Antibody Fv variants against an Exiguobacterium helix-turn-helix transcriptional regulator

The target is a helix-turn-helix transcriptional regulator from Exiguobacterium: MNDAFLALIEFRRKKSKLTRREVAQRLEVDTSTYYRKESGKTEFTATEIFRVISLLGMEKDVEQQIFLNKGCVKATEEC

The starting Fv, with VH and VL each numbered sequentially: VH: QVQLQQSGPRLVRPSQTLSLTCAISGDSVSISTSWWSWIRQSPSRGLEWLGRTGYRVYWLDDYAVSVKSRITVNPDTSRNQFTLQLNSVTPEDTALYYCARTNRATRNSDDYFDYWGQGTLVTVSS VL: QSALTQPASVSGSPGQSITISCTGTSSDIGDLDMVSWYQQHPDKAPKVLLYEVSKRASGVSSRFSGSKSGNTASLTISGLQAEDQADYHCSSEDDFNLIVFGGGTKLTVL

This is the structural model for those sequences.
Amino acid sequence: MNDAFLALIEFRRKKSKLTRREVAQRLEVDTSTYYRKESGKTEFTATEIFRVISLLGMEKDVEQQIFLNKGCVKATEEC
Amino acid sequence: QVQLQQSGPRLVRPSQTLSLTCAISGDSVSISTSWWSWIRQSPSRGLEWLGRTGYRVYWLDDYAVSVKSRITVNPDTSRNQFTLQLNSVTPEDTALYYCARTNRATRNSDDYFDYWGQGTLVTVSS
Amino acid sequence: QSALTQPASVSGSPGQSITISCTGTSSDIGDLDMVSWYQQHPDKAPKVLLYEVSKRASGVSSRFSGSKSGNTASLTISGLQAEDQADYHCSSEDDFNLIVFGGGTKLTVL
């Protein structure tokens, strides 16, 4: 997972007023394990990524990151 | 190699706005691995982190609860600097002000304040 | 908002070991391993010694070591030297990404 997407996770978590502890509980990991994943020191599993996206409402952010990573500059244009 | 150079007034009157600038060389204010913080120090309170800004797809900020209603930290990419604005100051805001960077140069690096400005002693007095 | 609690001062003689404590809560020290320690000589900016509780920053002597138990982190300086006389600050990031510092500890080398 790239650093830009990890930063989106942190941003959306803070906008949702959730602590790292609260998200960790939802992912069934301890708080320090979640911190290491959110900071990019360890990887999220695929299941954890889907849970984070659902919990934080990040479906649109994922779509935007796909366009940015592929060099697309307009969300309405096909690459 | 990274250097932080502070500037701004050293005397501010009560109720006015304290404004300080931190110019960055050897790094970019918009680099996605860094946070740019303001920290102050006084004999009565020791070191006190005030807030930070950092670019992570969006410009993010975090502010200490004690100053959240009065503080803004602004990046300026065109001048490669960031500023502190602290409104409605009182004599309790008299302190030595530092800007500082935290950086994670690789994914295995940890965040800590690795570069500090030279410090600016700001006195709030009538 | 809550500052981390450090003793105001500690002292030791050259060659001795001393320990400086830093106590917080589960949300700032206990849950995470984000404690850092800074050394500050008079009229100088702080300089990092340790991060992530026990990792030494580049160029920092192995005489500096760190640990954590529960909500208390500790800095241990072994083989005290005259140049170790300084102020020492602990710091951590809490669960809301807010950074807190301890009140600072003045170390006197006798």

Every structure and binding outcome here comes from prediction, not from measurement.

1. VL L32, in CDR-L1, rests against target T31, S32 and Y35. Is VL L32->Y worth synthesizing for tighter binding? Likely yes: predicted binding improves, and the replacement is carried forward. The tyrosine keeps target T31 and Y35 and trades S32 for R20, so its flat ring probably fits this patch better than branched leucine.

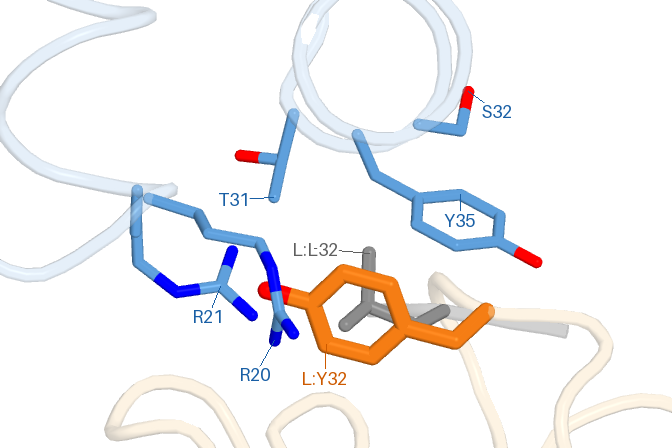
VL L32->Y, with the old side chain gray, the new one orange, and target R20, R21, T31, S32 and Y35 blue. The close-ups each come from a single predicted structure, whose polar contacts are dashed; the discussion ignores those that don't recur across predictions.

2. VH Y58, in CDR-H2, lies on target L8 and F11, while VL D31 forms a salt bridge with target R21 and touches T31. Good or bad for binding: VH Y58->R with VL D31->R? Very bad, by prediction. No reliable complex emerges. Both replacements add positive charge facing a basic surface, so repulsion is plausible, though neither can be blamed alone.

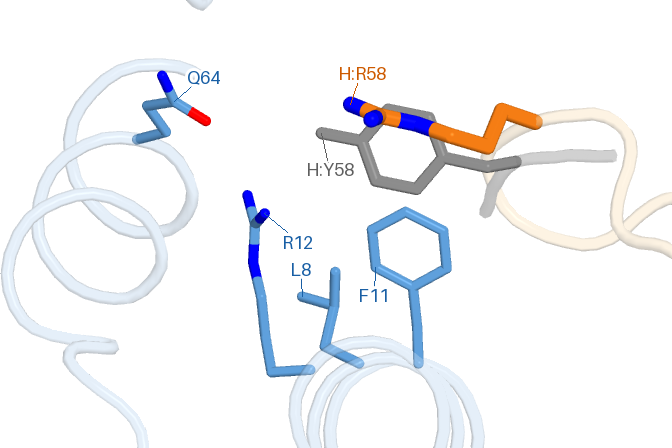
VH Y58->R, laid onto the earlier pose, near target L8, F11, R12 and Q64.

3. VH N108, in CDR-H3, hydrogen-bonds through its backbone to target K41, and VL Y32 covers target R20, T31 and Y35. True or false: VH N108->A with VL Y32->M binds less well than the best design so far? False; predicted binding is about equal, and neither is kept. Alanine retains the backbone bond, and methionine still reaches target R20 and Y35, perhaps because it is long and flexible.

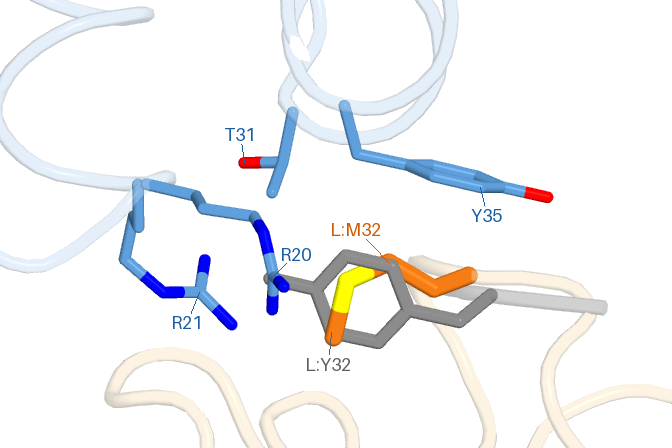
VL Y32->M beside target R20, R21, T31 and Y35.

4. VH A105, in CDR-H3, has no consistent contact with the target. Does binding go down after VH A105->V? No, it is predicted to stay level, and alanine remains. Valine finds no steady partner either, which probably explains the indifference.

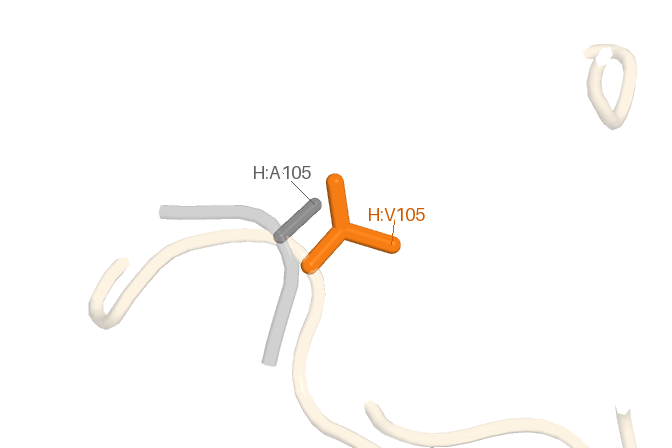
VH A105->V, with no target residue near enough to draw.

5. VH L60, in CDR-H2, leans on target F11, and VH S109, in CDR-H3, grazes target K41. Is VH L60->K with VH S109->G worth making? No, it is expected to bind far worse. The complex cannot be placed with confidence. Lysine may be repelled by nearby target K14, or glycine may loosen its loop.

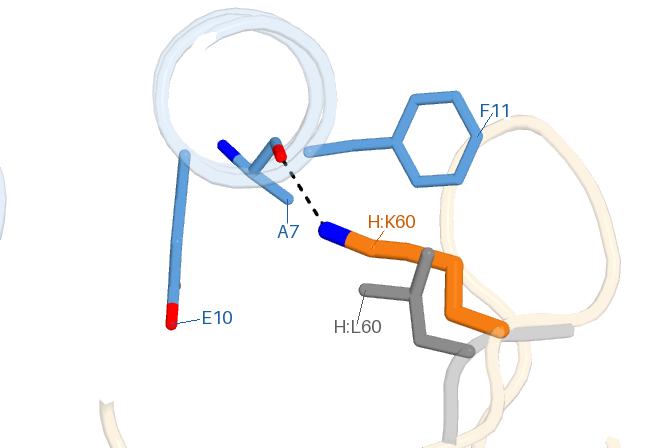
VH L60->K near target A7, E10 and F11.

6. VH N108 holds target K41 through a backbone hydrogen bond. Is VH N108->F good or bad for binding? Neither, in the prediction, so it is set aside. The bond survives and the ring settles against target G40 and K41, but this added contact brings no evident gain.

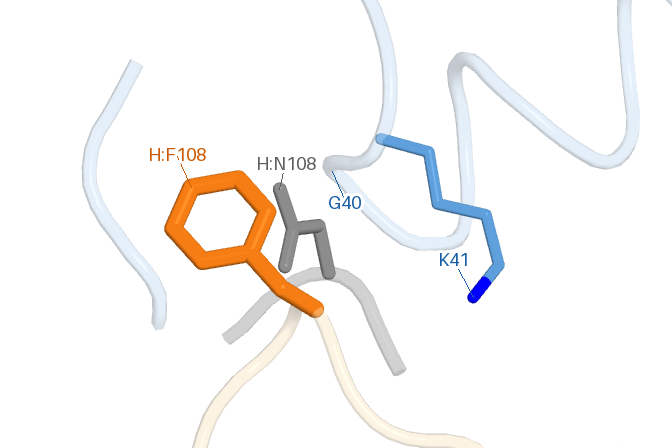
VH N108->F beside target G40 and K41.

7. VH L60 touches target F11, while VL D95, in CDR-L3, touches target T19 and pairs with the charge of R21. True or false: VH L60->F with VL D95->T weakens binding? True, and the predicted loss is large. No dependable pose remains. Threonine cannot form the salt bridge and phenylalanine may crowd its site, so either could be responsible.

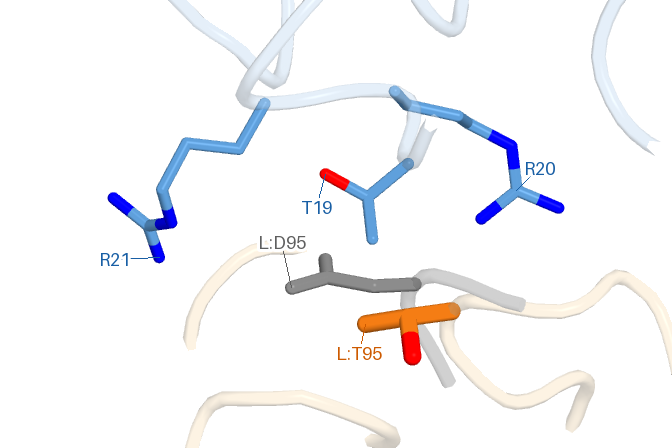
VL D95->T near target T19, R20 and R21.

8. Does binding fall when VH N108->S alters the residue whose backbone bonds to target K41? No, it holds steady in the model, and serine is not adopted. The bond disappears and serine only brushes target S39, suggesting that this bond is dispensable.

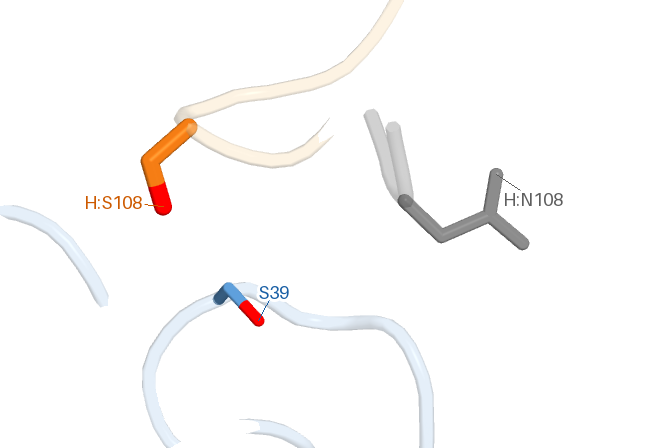
VH N108->S near target S39, with the old binder laid onto the new pose.

9. With VH L60 on target F11 and VH N108 bonded to target K41, is VH L60->S plus VH N108->A worth synthesizing? Likely yes: it is predicted to bind better and becomes the best design so far. Serine keeps target F11 and hydrogen-bonds to K14, while alanine adds packing against K41 to the backbone bond. VL N97 also gains a hydrogen bond to target E10, although acidic VL E93 now sits near that same glutamate. A polar partner for target K14 may help, but neither replacement is tested alone.

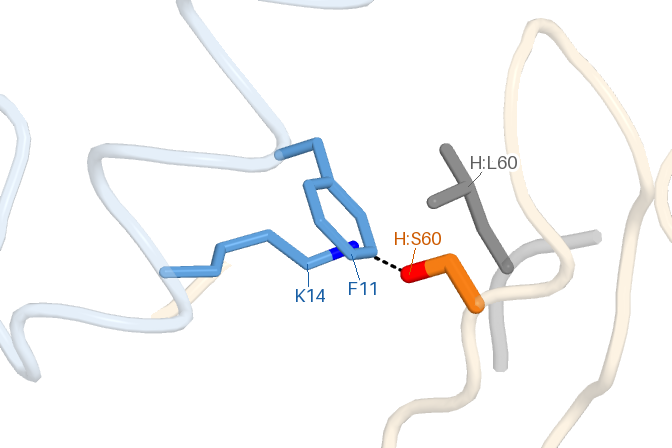
VH L60->S beside target F11 and K14.

10. VH W35, in CDR-H1, just reaches target K14, and VL Y32 spans target R20, T31 and Y35. Good or bad: VH W35->Y with VL Y32->L? Bad; predicted binding drops, and both are discarded. The VH tyrosine only skims target E10 and K14. Leucine keeps its predecessor's partners and adds target S32, but VL D95 loses its packing against T19 and R21. Design 1 points to leucine as a likely contributor.

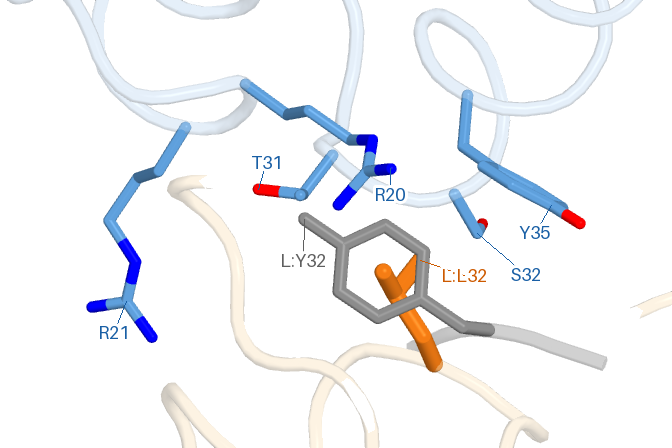
VL Y32->L among target R20, R21, T31, S32 and Y35.

11. VL D95 lies against target T19 and R21 and forms a salt bridge with the latter. True or false: VL D95->Y binds less well than the best design so far? True, far less well by prediction. No convincing complex forms. This lone replacement shows that the position matters, probably through lost charge, added bulk or both.

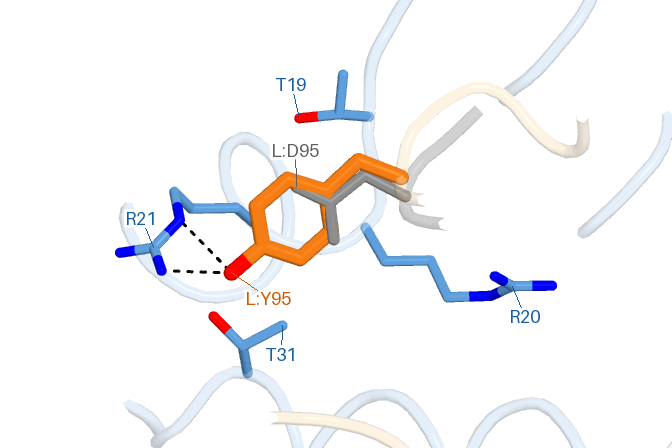
VL D95->Y near target T19, R20, R21 and T31.

12. VH S109 lightly contacts target K41, and VL F96, in CDR-L3, sits on target T19. Does binding go down after VH S109->G with VL F96->L? Yes, predicted binding declines, and neither is kept. Glycine grazes target S39 and leucine scarcely reaches T19. Reduced packing or a looser loop may outweigh new contacts elsewhere with target R12 and D3.

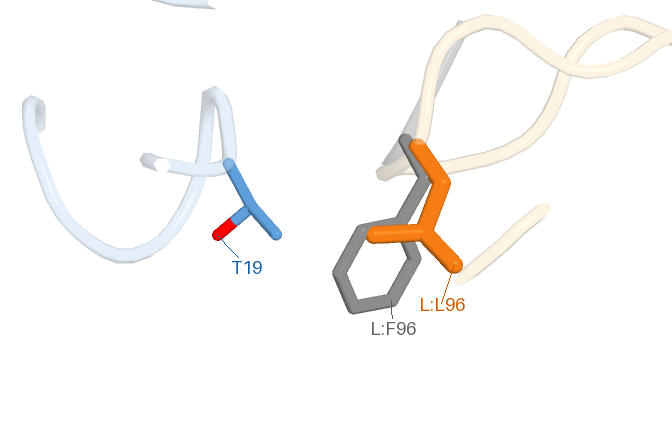
VL F96->L beside target T19.

13. VL S26, in CDR-L1, and VL D94, in CDR-L3, make backbone hydrogen bonds to target R21 and R20, respectively. Is VL S26->Y with VL D94->A worth making? No, it is predicted to bind much worse. Tyrosine rests on target R21 and alanine hardly meets R20. Both bonds vanish, as does the one from VL N97 to target R13, suggesting that the loops sit less well despite some new contacts.

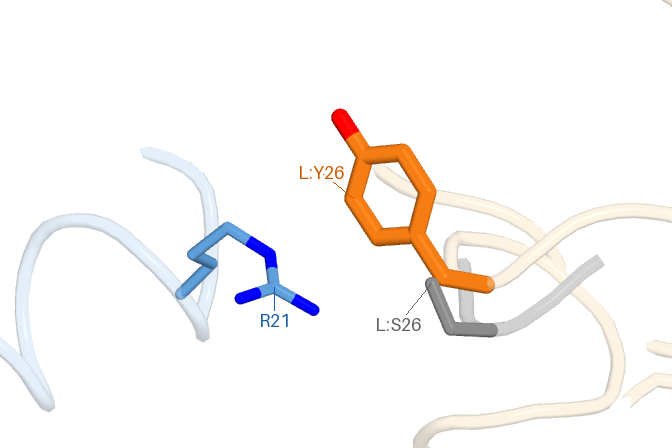
VL S26->Y beside target R21.

14. VL Y32 contacts target R20, T31 and Y35. Is VL Y32->I good or bad for binding? Bad, in the model, so tyrosine stays. Isoleucine reaches only target Y35, and VL S26 loses its bond to target R21. A short, branched side chain apparently cannot span this patch.

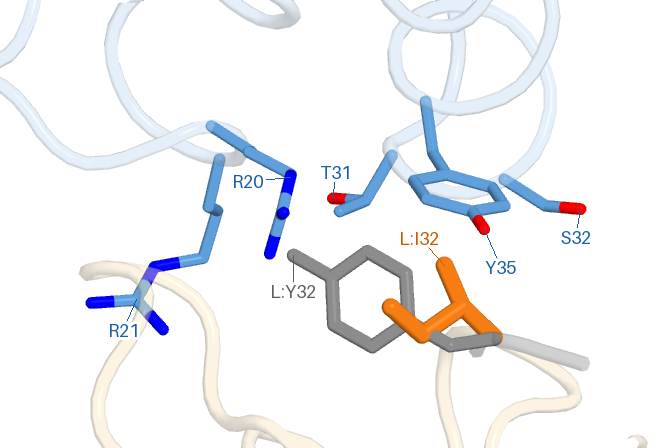
VL Y32->I among target R20, R21, T31, S32 and Y35.

15. VH Y58 covers target L8 and F11, and VH R107, in CDR-H3, forms a salt bridge with target D3. True or false: VH Y58->D with VH R107->N costs binding? False; it is expected to bind about as well, and is not adopted. Aspartate keeps only target F11, and asparagine touches D3 without the bridge. A new salt bridge from VH R104 to target E10 may offset the losses.

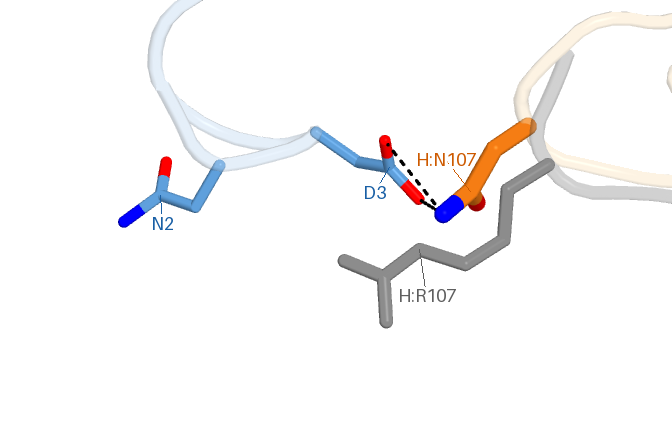
VH R107->N near target N2 and D3.

16. VL Y32->F removes the hydroxyl from the ring lying on target R20, T31 and Y35. Does binding drop? No, computed binding stays level, and tyrosine is retained. Phenylalanine keeps all three contacts, implying that the ring matters more than its hydroxyl.

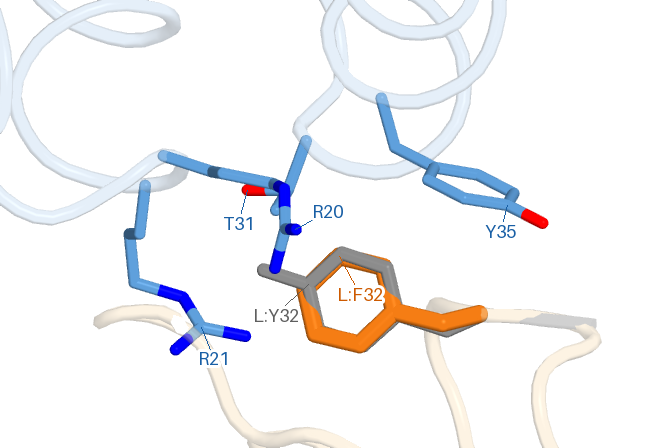
VL Y32->F beside target R20, R21, T31 and Y35.

17. In CDR-H2, VH V57 touches target L8, while VH S60 touches target F11 and hydrogen-bonds to K14. Is VH V57->P with VH S60->D worth synthesizing? Likely yes: predicted binding improves, and both are carried forward. Proline nestles against target A7, L8 and F11, and aspartate keeps F11 while forming salt bridges with K14 and K15. VH R104 also pairs with target E10. Broader nonpolar contact and better charge matching may both contribute, in shares that cannot be separated.

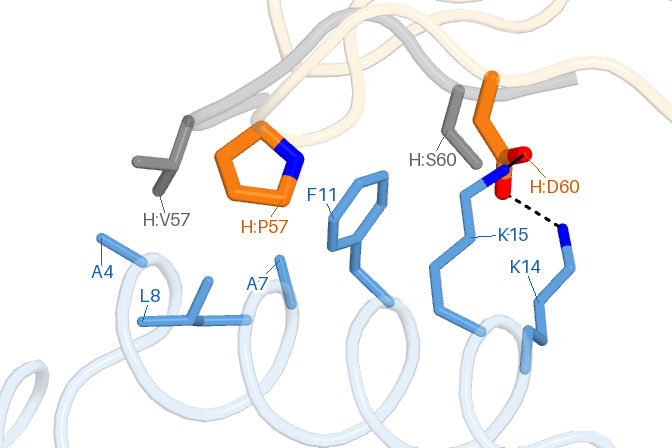
VH V57->P and VH S60->D beside target A4, A7, L8, F11, K14 and K15.

18. VL S27, in CDR-L1, skims target R21, and VL F96 rests on target T19. Good or bad: VL S27->Q with VL F96->Q? Neither; predicted binding is about the same, and the pair is left out. Each glutamine only brushes its predecessor's partner, so close packing on target T19 from VL 96 seems not to be essential.

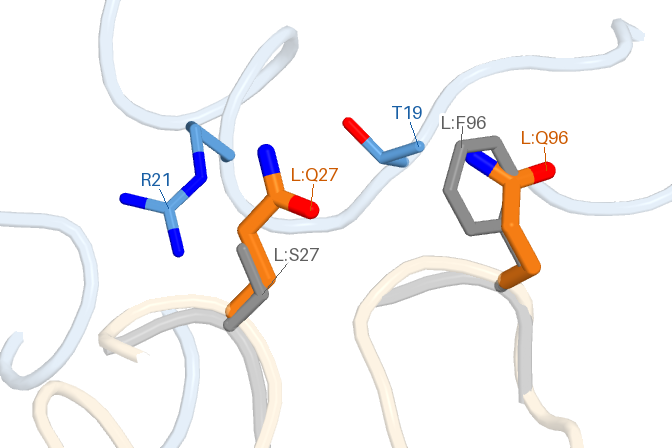
VL F96->Q and VL S27->Q near target T19 and R21.

The best overall is design 17, carrying VH P57, VH D60, VH A108 and VL Y32. It is predicted to bind far better than the start, with moderate confidence in the modelled interface.

Its sequence: VH: QVQLQQSGPRLVRPSQTLSLTCAISGDSVSISTSWWSWIRQSPSRGLEWLGRTGYRPYWDDDYAVSVKSRITVNPDTSRNQFTLQLNSVTPEDTALYYCARTNRATRASDDYFDYWGQGTLVTVSS VL: QSALTQPASVSGSPGQSITISCTGTSSDIGDYDMVSWYQQHPDKAPKVLLYEVSKRASGVSSRFSGSKSGNTASLTISGLQAEDQADYHCSSEDDFNLIVFGGGTKLTVL

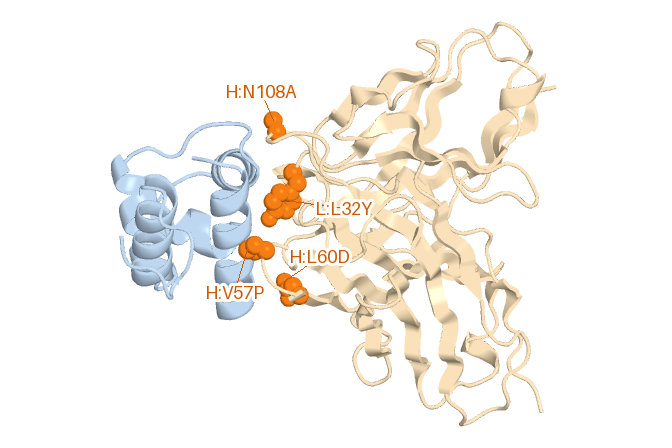
The final complex, with the target pale blue, the binder pale orange, and side chains that differ from the start as orange spheres.

What, then, does this target want from a binder? The predictions favor acidic side chains facing its basic residues: VH D60 at target K14 and K15, VH D62 at K14, VH D110 at K41, VL D31 and D95 at R21, and VL E93 at R20. Positive charge belongs opposite the target's acids, as with VH R104 at E10 and VH R107 at D3.

For packing, they favor an aromatic ring at VL 32 across target R20, T31 and Y35, although methionine is tolerated in one pairing. Proline at VH 57, introduced together with VH D60, joins VH Y58 on the nonpolar helix face of target A7, L8 and F11. VH 108 accepts both small and large side chains.

The predictions argue against leucine or isoleucine at VL 32 and, strongly, against tyrosine in place of VL D95. With less certainty, because the replacements come in pairs, they also discourage adding positive charge at VH 58, VH 60 or VL 31, and disturbing VL S26 and D94 beside target R20 and R21.